The target is a DUF4286 domain-containing protein from Chitinophagaceae, possibly a single domain of it. The site is mostly helical, with a short loop and an adjoining strand, and the binder is a nanobody (VHH).

Target sequence: MLIYNVTTKIEASLAQQWLLWMQTEHIPAVMATGCFTDYKMVRLLDLDESEGPTYATQYTAAERGDYEDYLQRYAVDLRDAAFKRWGNSFISFRSLMEVIA

Starting nanobody: QVQLVESGGGLVQAGGSLRLSCAASGRTSGIEAMGWFRQAPGKEREIVGAINFIRGRAYYADSVRGRVTISRDYAQNTVYLQMNSLKPEDTAVYYCAAIELTRSSTSSGTTIQNYWGQGTQVTVSS

Modelled complex:
């Protein structure tokens, strides 16, 4: 079982709009791909927020094949849609994690 | 375009069940998923669940997991939301949505298009 983690820093003035967009549009679109079984979104605390708050959105994939399908069929399109909407207002870092416990 | 028509909403007592229907018509060939959202008074619209047509996998929000099931009638282009063990906090307007994941032919990137139904009221009395 894998977690696809997307850590995003977003400009403070846009964070509320971005959170609404994430919950009403982007996360639903990612989940609608069928590649992930669940998600969790959290705010990272105790960080330098001078350039905006940081959030992590974590998608659970049942198998590596599900994650690889997401990368091949959907990831570029969904990343491009996010960049088209928000441009330089956010920076994202991605990591793939294995669930140990 | 795609047209979504919802039905099955109404008033029900707590502990009861309802089945919502969403029929899709028009240019449906590009739709990869359909789902249900809800909006309670004074709250933001939230996903209830979605089903992917290619992979066959359904997703359910934690607030309804174990109490709802999404199913599809391929012959009728219809998606159902079966809701059981209803609670007063399930009271909301329920919207059907269709998600079309399309790639732009330009170099500017990908467009995600969502189609929405009109909404159907579900009211759960205590």
């Amino acid at each position: 079982m894998l977690i696809y983690n997307v850590t995003t820093k977003i400009e403070a003035s846009l964070a509320q709009q971005w959170l609404l967009w994430m919950q009403t549009e982007h996360i639903p679109a990612v989940m609608a791909t069928g590649c992930f079984t669940d998600y969790k979104m959290v705010r990272l605390l105790d960080l330098d927020e001078s350039e905006g708050p940081t959030y992590a959105t974590q998608y659970t994939a049942a198998e590596r094949g599900d994650y690889e399908d997401y990368l091949q069929r959907y990831a570029v399109d969904l990343r491009d849609a996010a960049f088209k909407r928000w441009g330089n207002s956010f920076i994202s870092f991605r990591s793939l994690m294995e669930v140990i416990a | 375009q795609v047209q979504l028509v919802e039905s099955g909403g109404g008033l029900v007592q707590a502990g009861g069940s309802l089945r919502l229907s969403c029929a899709a018509s028009g240019r449906t060939s590009g739709i990869e998923a359909m789902g249900w959202f809800r909006q309670a008074p004074g709250k933001e619209r939230e996903i209830v669940g979605a089903i992917n047509f290619i992979r066959g996998r359904a997703y359910y929000a934690d607030s309804v997991r174990g109490r709802v099931t999404i199913s599809r009638d391929y012959a009728q282009n219809t998606v159902y939301l079966q809701m059981n063990s209803l609670k007063p906090e399930d009271t909301a307007v329920y919207y059907c949505a269709a998600i079309e994941l399309t790639r732009s032919s330009t170099s500017s990137g990908t467009t995600i298009q969502n189609y929405w139904g009109q909404g159907t009221q579900v009211t759960v009395s205590s």

Numbering is sequential along each chain, without an antibody scheme. At the start, the binder's CDR2 meets the target's Gly34 loop and nearby Asp66 and Asp69, CDR3 lies along the helical stretch from Tyr74 to Ala81, and the framework covers Pro28. All structures and binding outcomes here are computed predictions, and none is an assay measurement. Each candidate is compared with the parent sequence, meaning the best design up to that point.

## Candidate 1

Together, Ala33Tyr, Gly109Ala and Ile112Leu greatly reduce predicted affinity. In the parent sequence, Ala33 of CDR1 rests on target Ala32, while in CDR3 Gly109 grazes target Asp80 and Ile112 sits against Ala29, Leu78 and Ala81. The candidate cannot be placed reliably. Tyrosine may crowd the space alanine occupies, but no replacement is isolated, and none is kept.

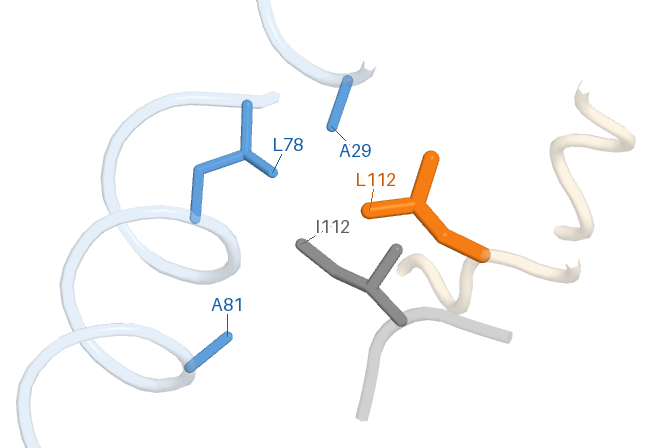
Ile112Leu, with the old side chain gray, the new one orange, and target Ala29, Leu78 and Ala81 blue. Dashes in these pictures mark polar contacts in a single prediction; the text follows the consensus of the predictions, so the two can differ.

## Candidate 2

Here Tyr59Ile and Gly109Ala are examined. Predicted binding is sharply diminished, and both are dropped. Tyr59 of CDR2 lies across target Met31, Asp38 and Tyr39, whereas Gly109 makes only marginal contact. No dependable binding mode emerges. A shorter, branched side chain may fail to cover what the flat ring covers, although Gly109Ala could also contribute.

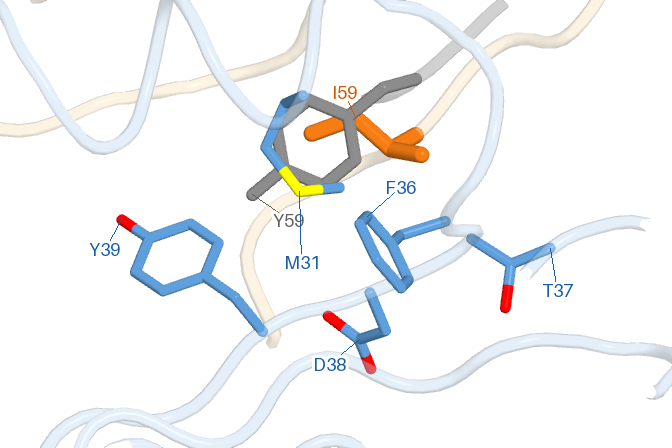
Tyr59Ile beside target Met31, Asp38 and Tyr39.

## Candidate 3

For this binder, Arg55Tyr, Ile99Gln and Ser108Gly are predicted to hinder binding severely. Arg55 of CDR2 forms salt bridges with target Asp66 and Asp69 and hydrogen-bonds to the Gly34 backbone, while the two CDR3 residues only brush the target. Lost charge pairing is a plausible cause, but the candidate's placement is too uncertain to show new contacts. The parent sequence stands.

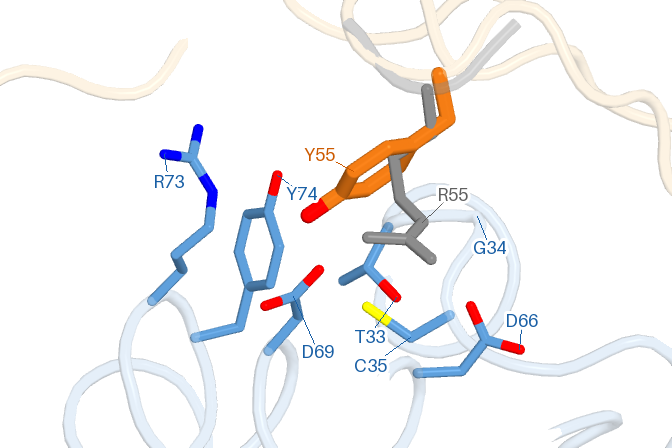
Arg55Tyr overlaid on the parent's pose, near target Gly34, Asp66 and Asp69.

## Candidate 4

With Asn52His and Ser108Trp, modelled engagement with the target fades markedly. The small amide of Asn52 in CDR2 hydrogen-bonds to the backbone of target Ala32 and Thr33, and Ser108 in CDR3 skims target Lys84. The candidate finds no convincing fit. Histidine may spoil the hydrogen-bond geometry, or tryptophan may be too bulky, and neither is retained.

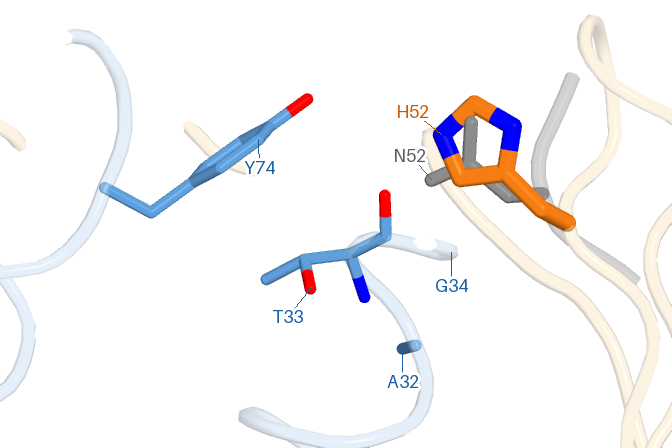
Asn52His beside target Ala32, Thr33, Gly34 and Tyr74.

## Candidate 5

Versus the parent sequence, the candidate with Arg103Met and Thr111Gly in CDR3 is predicted to be much the stronger binder. Arg103 forms a salt bridge with target Asp77; Met103 instead makes a backbone hydrogen bond to it and lies against Asp77 and Lys84. Position 111 only grazes target Lys84, before and after.

Elsewhere, binder Asn52 trades packing on target Gly34 for a hydrogen bond to Tyr74, and binder Leu101 and Ile112 gain contact with target Ala29 and Asp77, respectively. Glycine's flexibility may help the loop settle, though the credit cannot be divided. Both replacements are carried forward.

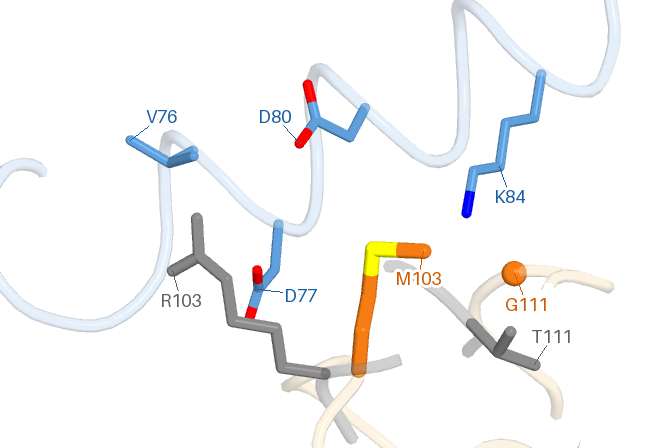
Arg103Met and Thr111Gly with target Asp77, Asp80 and Lys84.

## Candidate 6

The effect of Thr102Leu on predicted binding is a large reduction. Either side chain at this CDR3 position leans on target Tyr74, so the direct contact does not explain it. However, binder Asn52 exchanges its Tyr74 hydrogen bond for Gly34 packing, binder Ile99 leaves target Ala32, and binder Ile112 takes over target Ala29 from Leu101. The larger leucine may disturb its neighbours' fit. Thr102 stays.

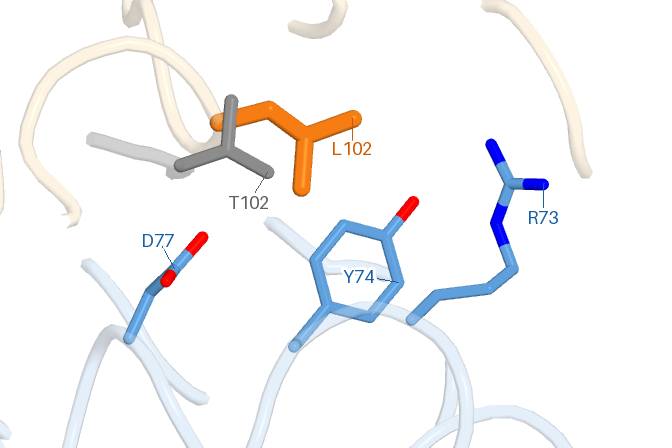
Thr102Leu beside target Arg73, Tyr74 and Asp77.

## Candidate 7

The Glu32Lys and Ile54Trp replacements strongly reduce computed affinity and are discarded. Glu32 in CDR1 pairs with target Arg73 and hydrogen-bonds to Tyr74, whereas lysine merely brushes target Ala32. In CDR2, Trp54 meets target Gly34 in place of isoleucine's faint contacts with Arg73 and Tyr74. The binder shifts, and its Asn52 loses the bond to target Thr33. Charge reversal, added bulk or both could be responsible.

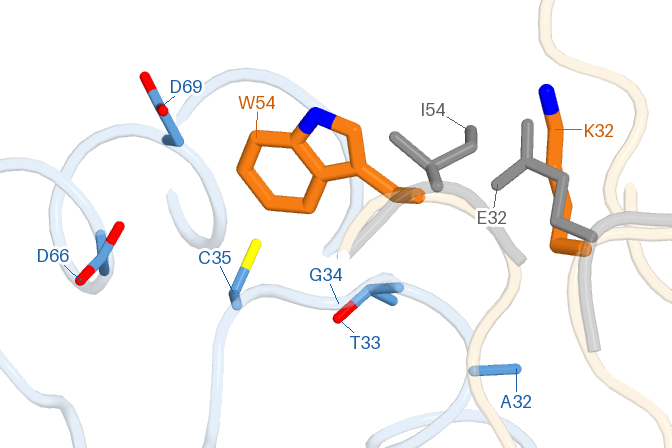
Ile54Trp and Glu32Lys near target Ala32 and Gly34, with the old binder overlaid on the new pose.

## Candidate 8

Ala50Asp, Ile99Leu and Ile112Tyr are examined together. Expected binding is greatly diminished. Ala50 in CDR2 and Ile99 in CDR3 both touch target Ala32, and Ile112 rests on target Asp77, Leu78 and Ala81. The candidate has no trustworthy pose. Burying a carboxylate against a methyl group would be costly, though the other replacements may also fit poorly. All are set aside.

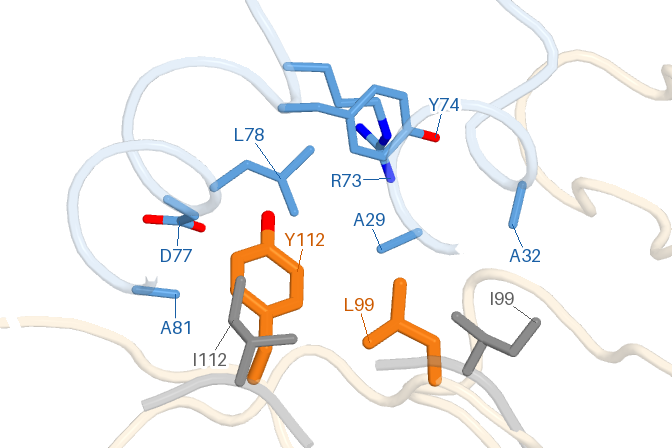
Ile112Tyr and Ile99Leu overlaid on the parent's pose, near target Ala32, Leu78 and Ala81.

## Candidate 9

Glu32Tyr, Gly109Asp and Ile112Arg jointly hinder predicted binding and are not kept. Tyr32 gives up the bonds to target Arg73 and Tyr74, bonding instead to the Ala29 backbone and covering Ala32, Thr33 and Tyr74. Arg112 leaves target Asp77, Leu78 and Ala81 for Ala29 and a salt bridge with Glu25, while position 109 remains peripheral. Binder Ile99 and Leu101 both lose target Ala32. The new contacts apparently do not repay those lost.

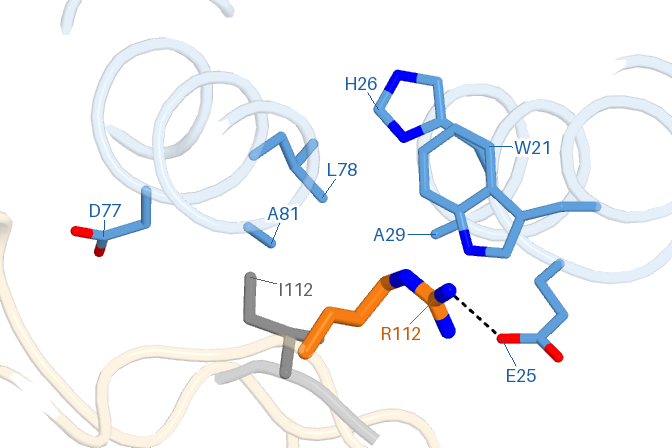
Ile112Arg with target Glu25, Ala29, Leu78 and Ala81.

## Candidate 10

With Arg55Phe and Tyr59Lys, predicted engagement falls steeply. Phenylalanine cannot reproduce arginine's salt bridges with target Asp66 and Asp69, and lysine lacks the ring that covers target Met31 and Tyr39. Either loss in CDR2 could explain why no reliable complex is obtained. The parent sequence is unchanged.

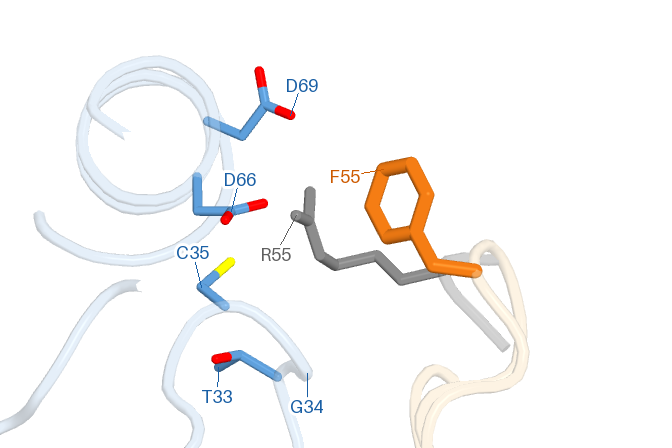
Arg55Phe overlaid on the parent's pose, near target Gly34, Asp66 and Asp69.

## Candidate 11

Against the parent sequence, Tyr59Lys alone is predicted to give a far weaker binder. The lysine abandons target Met31 and Tyr39 for Thr37 and a salt bridge with Asp66. The nanobody moves, and its framework residues Glu44 and Ile47 lose target Leu20 and Pro28. This suggests that the ring helps set the binder's orientation, a role the new charge pair does not fill. Tyr59 is retained.

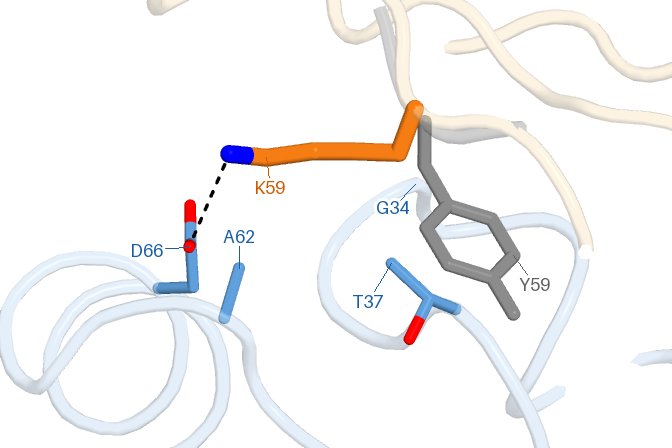
Tyr59Lys near target Thr37 and Asp66, with the old binder overlaid on the new pose.

## Candidate 12

The computed effect of Asn52Pro with Arg57Ile is a large loss of binding. In CDR2, Asn52 hydrogen-bonds to target Ala32, Thr33 and Tyr74, and Arg57 bonds to the target's Gly34 backbone and pairs with Asp66. Neither new side chain can make such bonds, and proline may also distort the loop. The candidate's position is unresolved, and the pair is dropped.

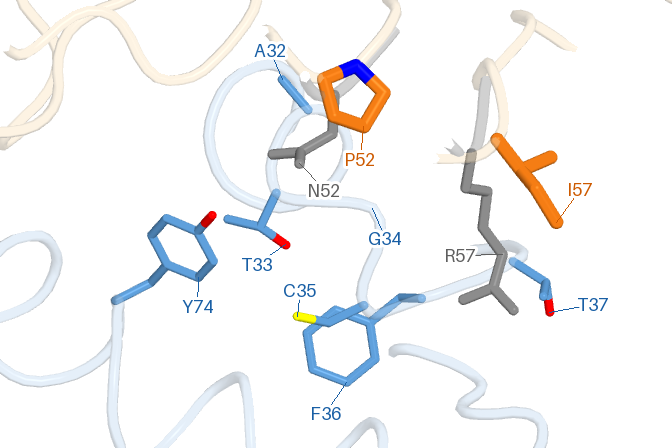
Arg57Ile and Asn52Pro overlaid on the parent's pose, near target Ala32, Thr33, Gly34 and Tyr74.

## Candidate 13

The Tyr59Val replacement greatly reduces predicted affinity and is not kept. Tyrosine's packing on target Met31 and Tyr39 gives way to an uncertain placement. Valine is hydrophobic but short, so nonpolar character alone seems insufficient. As the isoleucine and lysine candidates also suggest, the ring's reach and flat face probably matter.

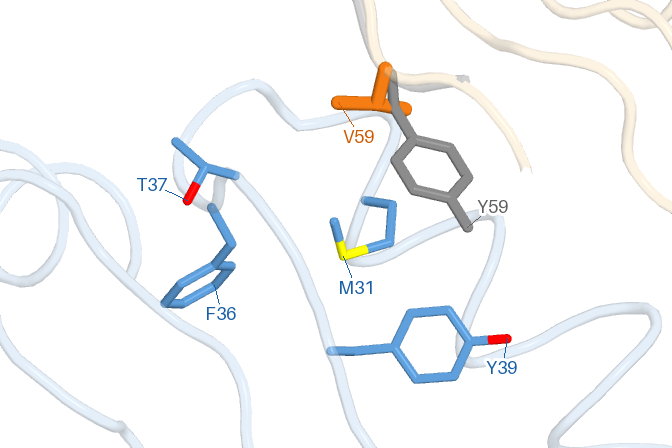
Tyr59Val overlaid on the parent's pose, near target Met31 and Tyr39.

## Candidate 14

Here Glu32Asp is examined, and predicted binding is enhanced. The shorter CDR1 side chain keeps its charge but loses the salt bridge to target Arg73 and the hydrogen bond to Tyr74, making no persistent contact. Binder Ile99 also loses target Ala32. The contacts do not explain the gain. Asp32 enters the parent sequence.

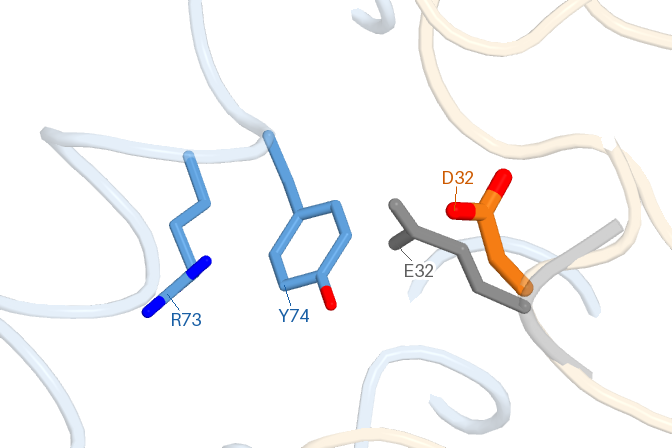
Glu32Asp beside target Arg73 and Tyr74.

## Candidate 15

For this binder, Ala33Lys and Tyr59Asp are expected to hinder binding badly. Ala33 lightly touches target Ala32, and Tyr59 rests on target Met31. Both replacements put charge where the parent faces nonpolar side chains, which may be why the candidate has no well-defined pose. Neither goes forward.

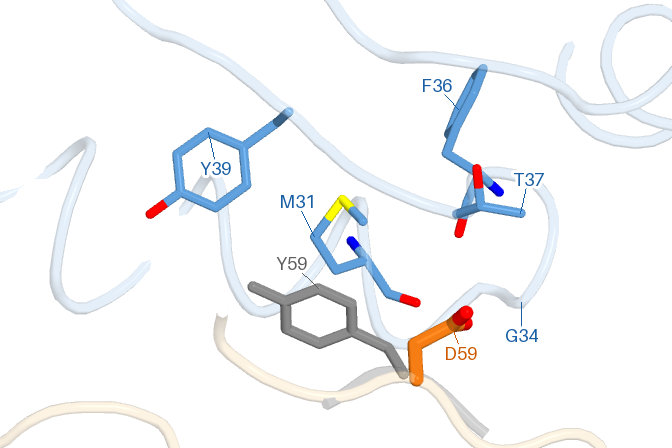
Tyr59Asp overlaid on the parent's pose, near target Met31, Thr37 and Tyr39.

## Candidate 16

With Asn52Leu, Arg55Tyr and Arg57His, modelled engagement fades drastically. These remove the amide that bonds to target Ala32, Thr33 and Tyr74, along with both arginines serving the acidic patch at Asp66 and Asp69. Histidine, mostly uncharged at neutral pH, is probably a poor stand-in. No credible arrangement emerges, consistent with CDR2 needing its polar network, and the parent sequence stands.

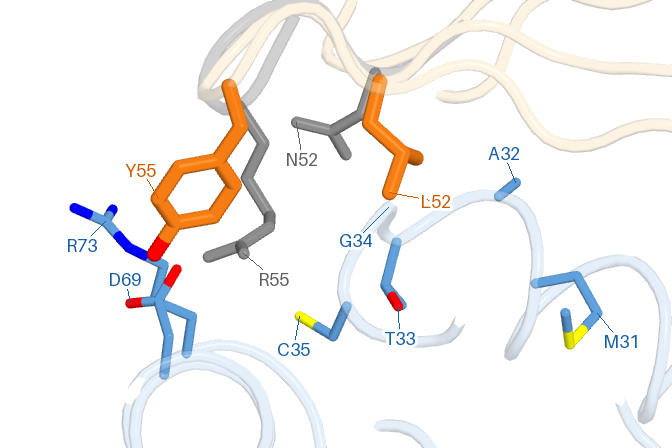
Arg55Tyr and Asn52Leu overlaid on the parent's pose, near target Ala32, Thr33, Gly34 and Asp69.

## Candidate 17

Versus the parent sequence, the candidate with Leu101Tyr, Met103Ser and Asn114Phe in CDR3 is predicted to be the stronger binder. Tyr101 keeps leucine's contacts with target Ala29, Thr33 and Tyr74, loses Ala32, reaches Asp77 and Leu78, and hydrogen-bonds to the Ala29 backbone. Ser103 retains the backbone bond to target Asp77 and swaps methionine's packing for a side-chain hydrogen bond. Phe114 settles on target Glu25 and Ala29, where asparagine has no lasting contact.

Binder Asp32 now touches and hydrogen-bonds to target Tyr74, which binder Thr102 releases. Wider aromatic coverage and added hydrogen bonds plausibly share the benefit. All three replacements are carried forward.

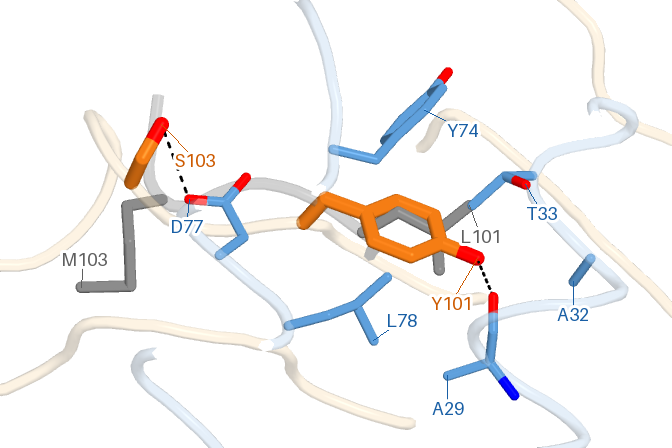
Leu101Tyr and Met103Ser with target Ala29, Tyr74, Asp77 and Leu78.

## Candidate 18

The effect of Arg55Tyr alone on predicted binding is a large reduction. Tyrosine still lies against target Gly34 and Cys35, touches Asp69 and hydrogen-bonds to Asp66, but the salt bridges and the Gly34 backbone bond are gone. Binder Asp32 also loses target Tyr74. Since much of the local packing survives, positive charge is probably what this spot needs, in keeping with the earlier tyrosine and phenylalanine candidates. Arg55 stays.

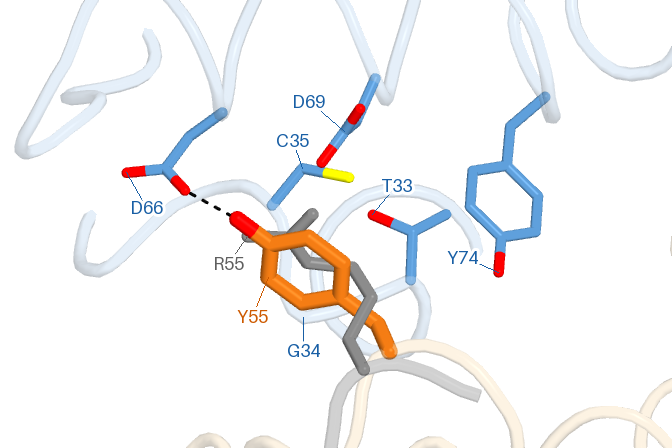
Arg55Tyr beside target Gly34, Cys35, Asp66 and Asp69.

## What the predictions favor

Candidate 17 is the best design overall, with a confidently modelled interface and far better predicted binding than the start. It carries Glu32Asp, Leu101Tyr, Arg103Ser, Thr111Gly and Asn114Phe.

Final sequence: QVQLVESGGGLVQAGGSLRLSCAASGRTSGIDAMGWFRQAPGKEREIVGAINFIRGRAYYADSVRGRVTISRDYAQNTVYLQMNSLKPEDTAVYYCAAIEYTSSSTSSGTGIQFYWGQGTQVTVSS

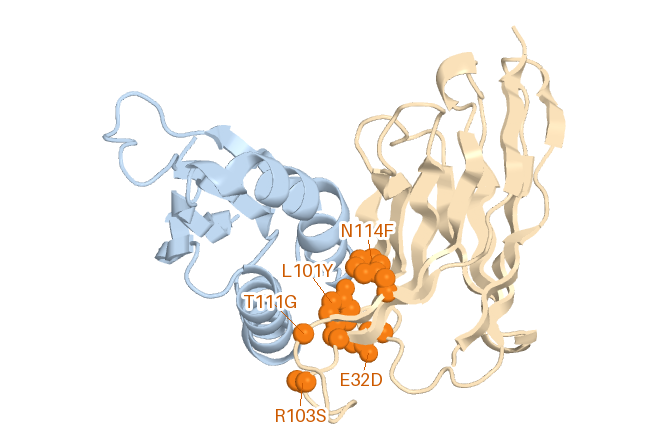
The final complex, with the target pale blue, the binder pale orange and side chains that differ from the start as orange spheres.

The predictions favor an intact CDR2: arginines at 55 and 57 facing the target's acidic patch at Asp66 and Asp69, a small amide at 52 for the backbone of target Ala32 and Thr33, and tyrosine at 59 over target Met31. Single replacements support Arg55 and Tyr59, whereas Asn52 and Arg57 change only in combinations. The binder's Phe37 and Ile47, which cover target Pro28, are untested.

In CDR3, they favor aromatic rings at 101 and 114 around target Ala29, hydrogen bonding from 103 to target Asp77, and glycine at 111, although these gains all come in groups. Threonine is preferred to leucine at 102, and Ile112 supplies nonpolar contact with target Leu78 and Ala81. In CDR1, aspartate is preferred to glutamate at 32.

They argue against neutralizing Arg55 or removing the ring at 59 and, less certainly, against bulk or charge at binder Ala33 and Ala50, which sit against target Ala32. A new salt bridge appears to be a poor trade when it costs established nonpolar packing or moves the binder on its site.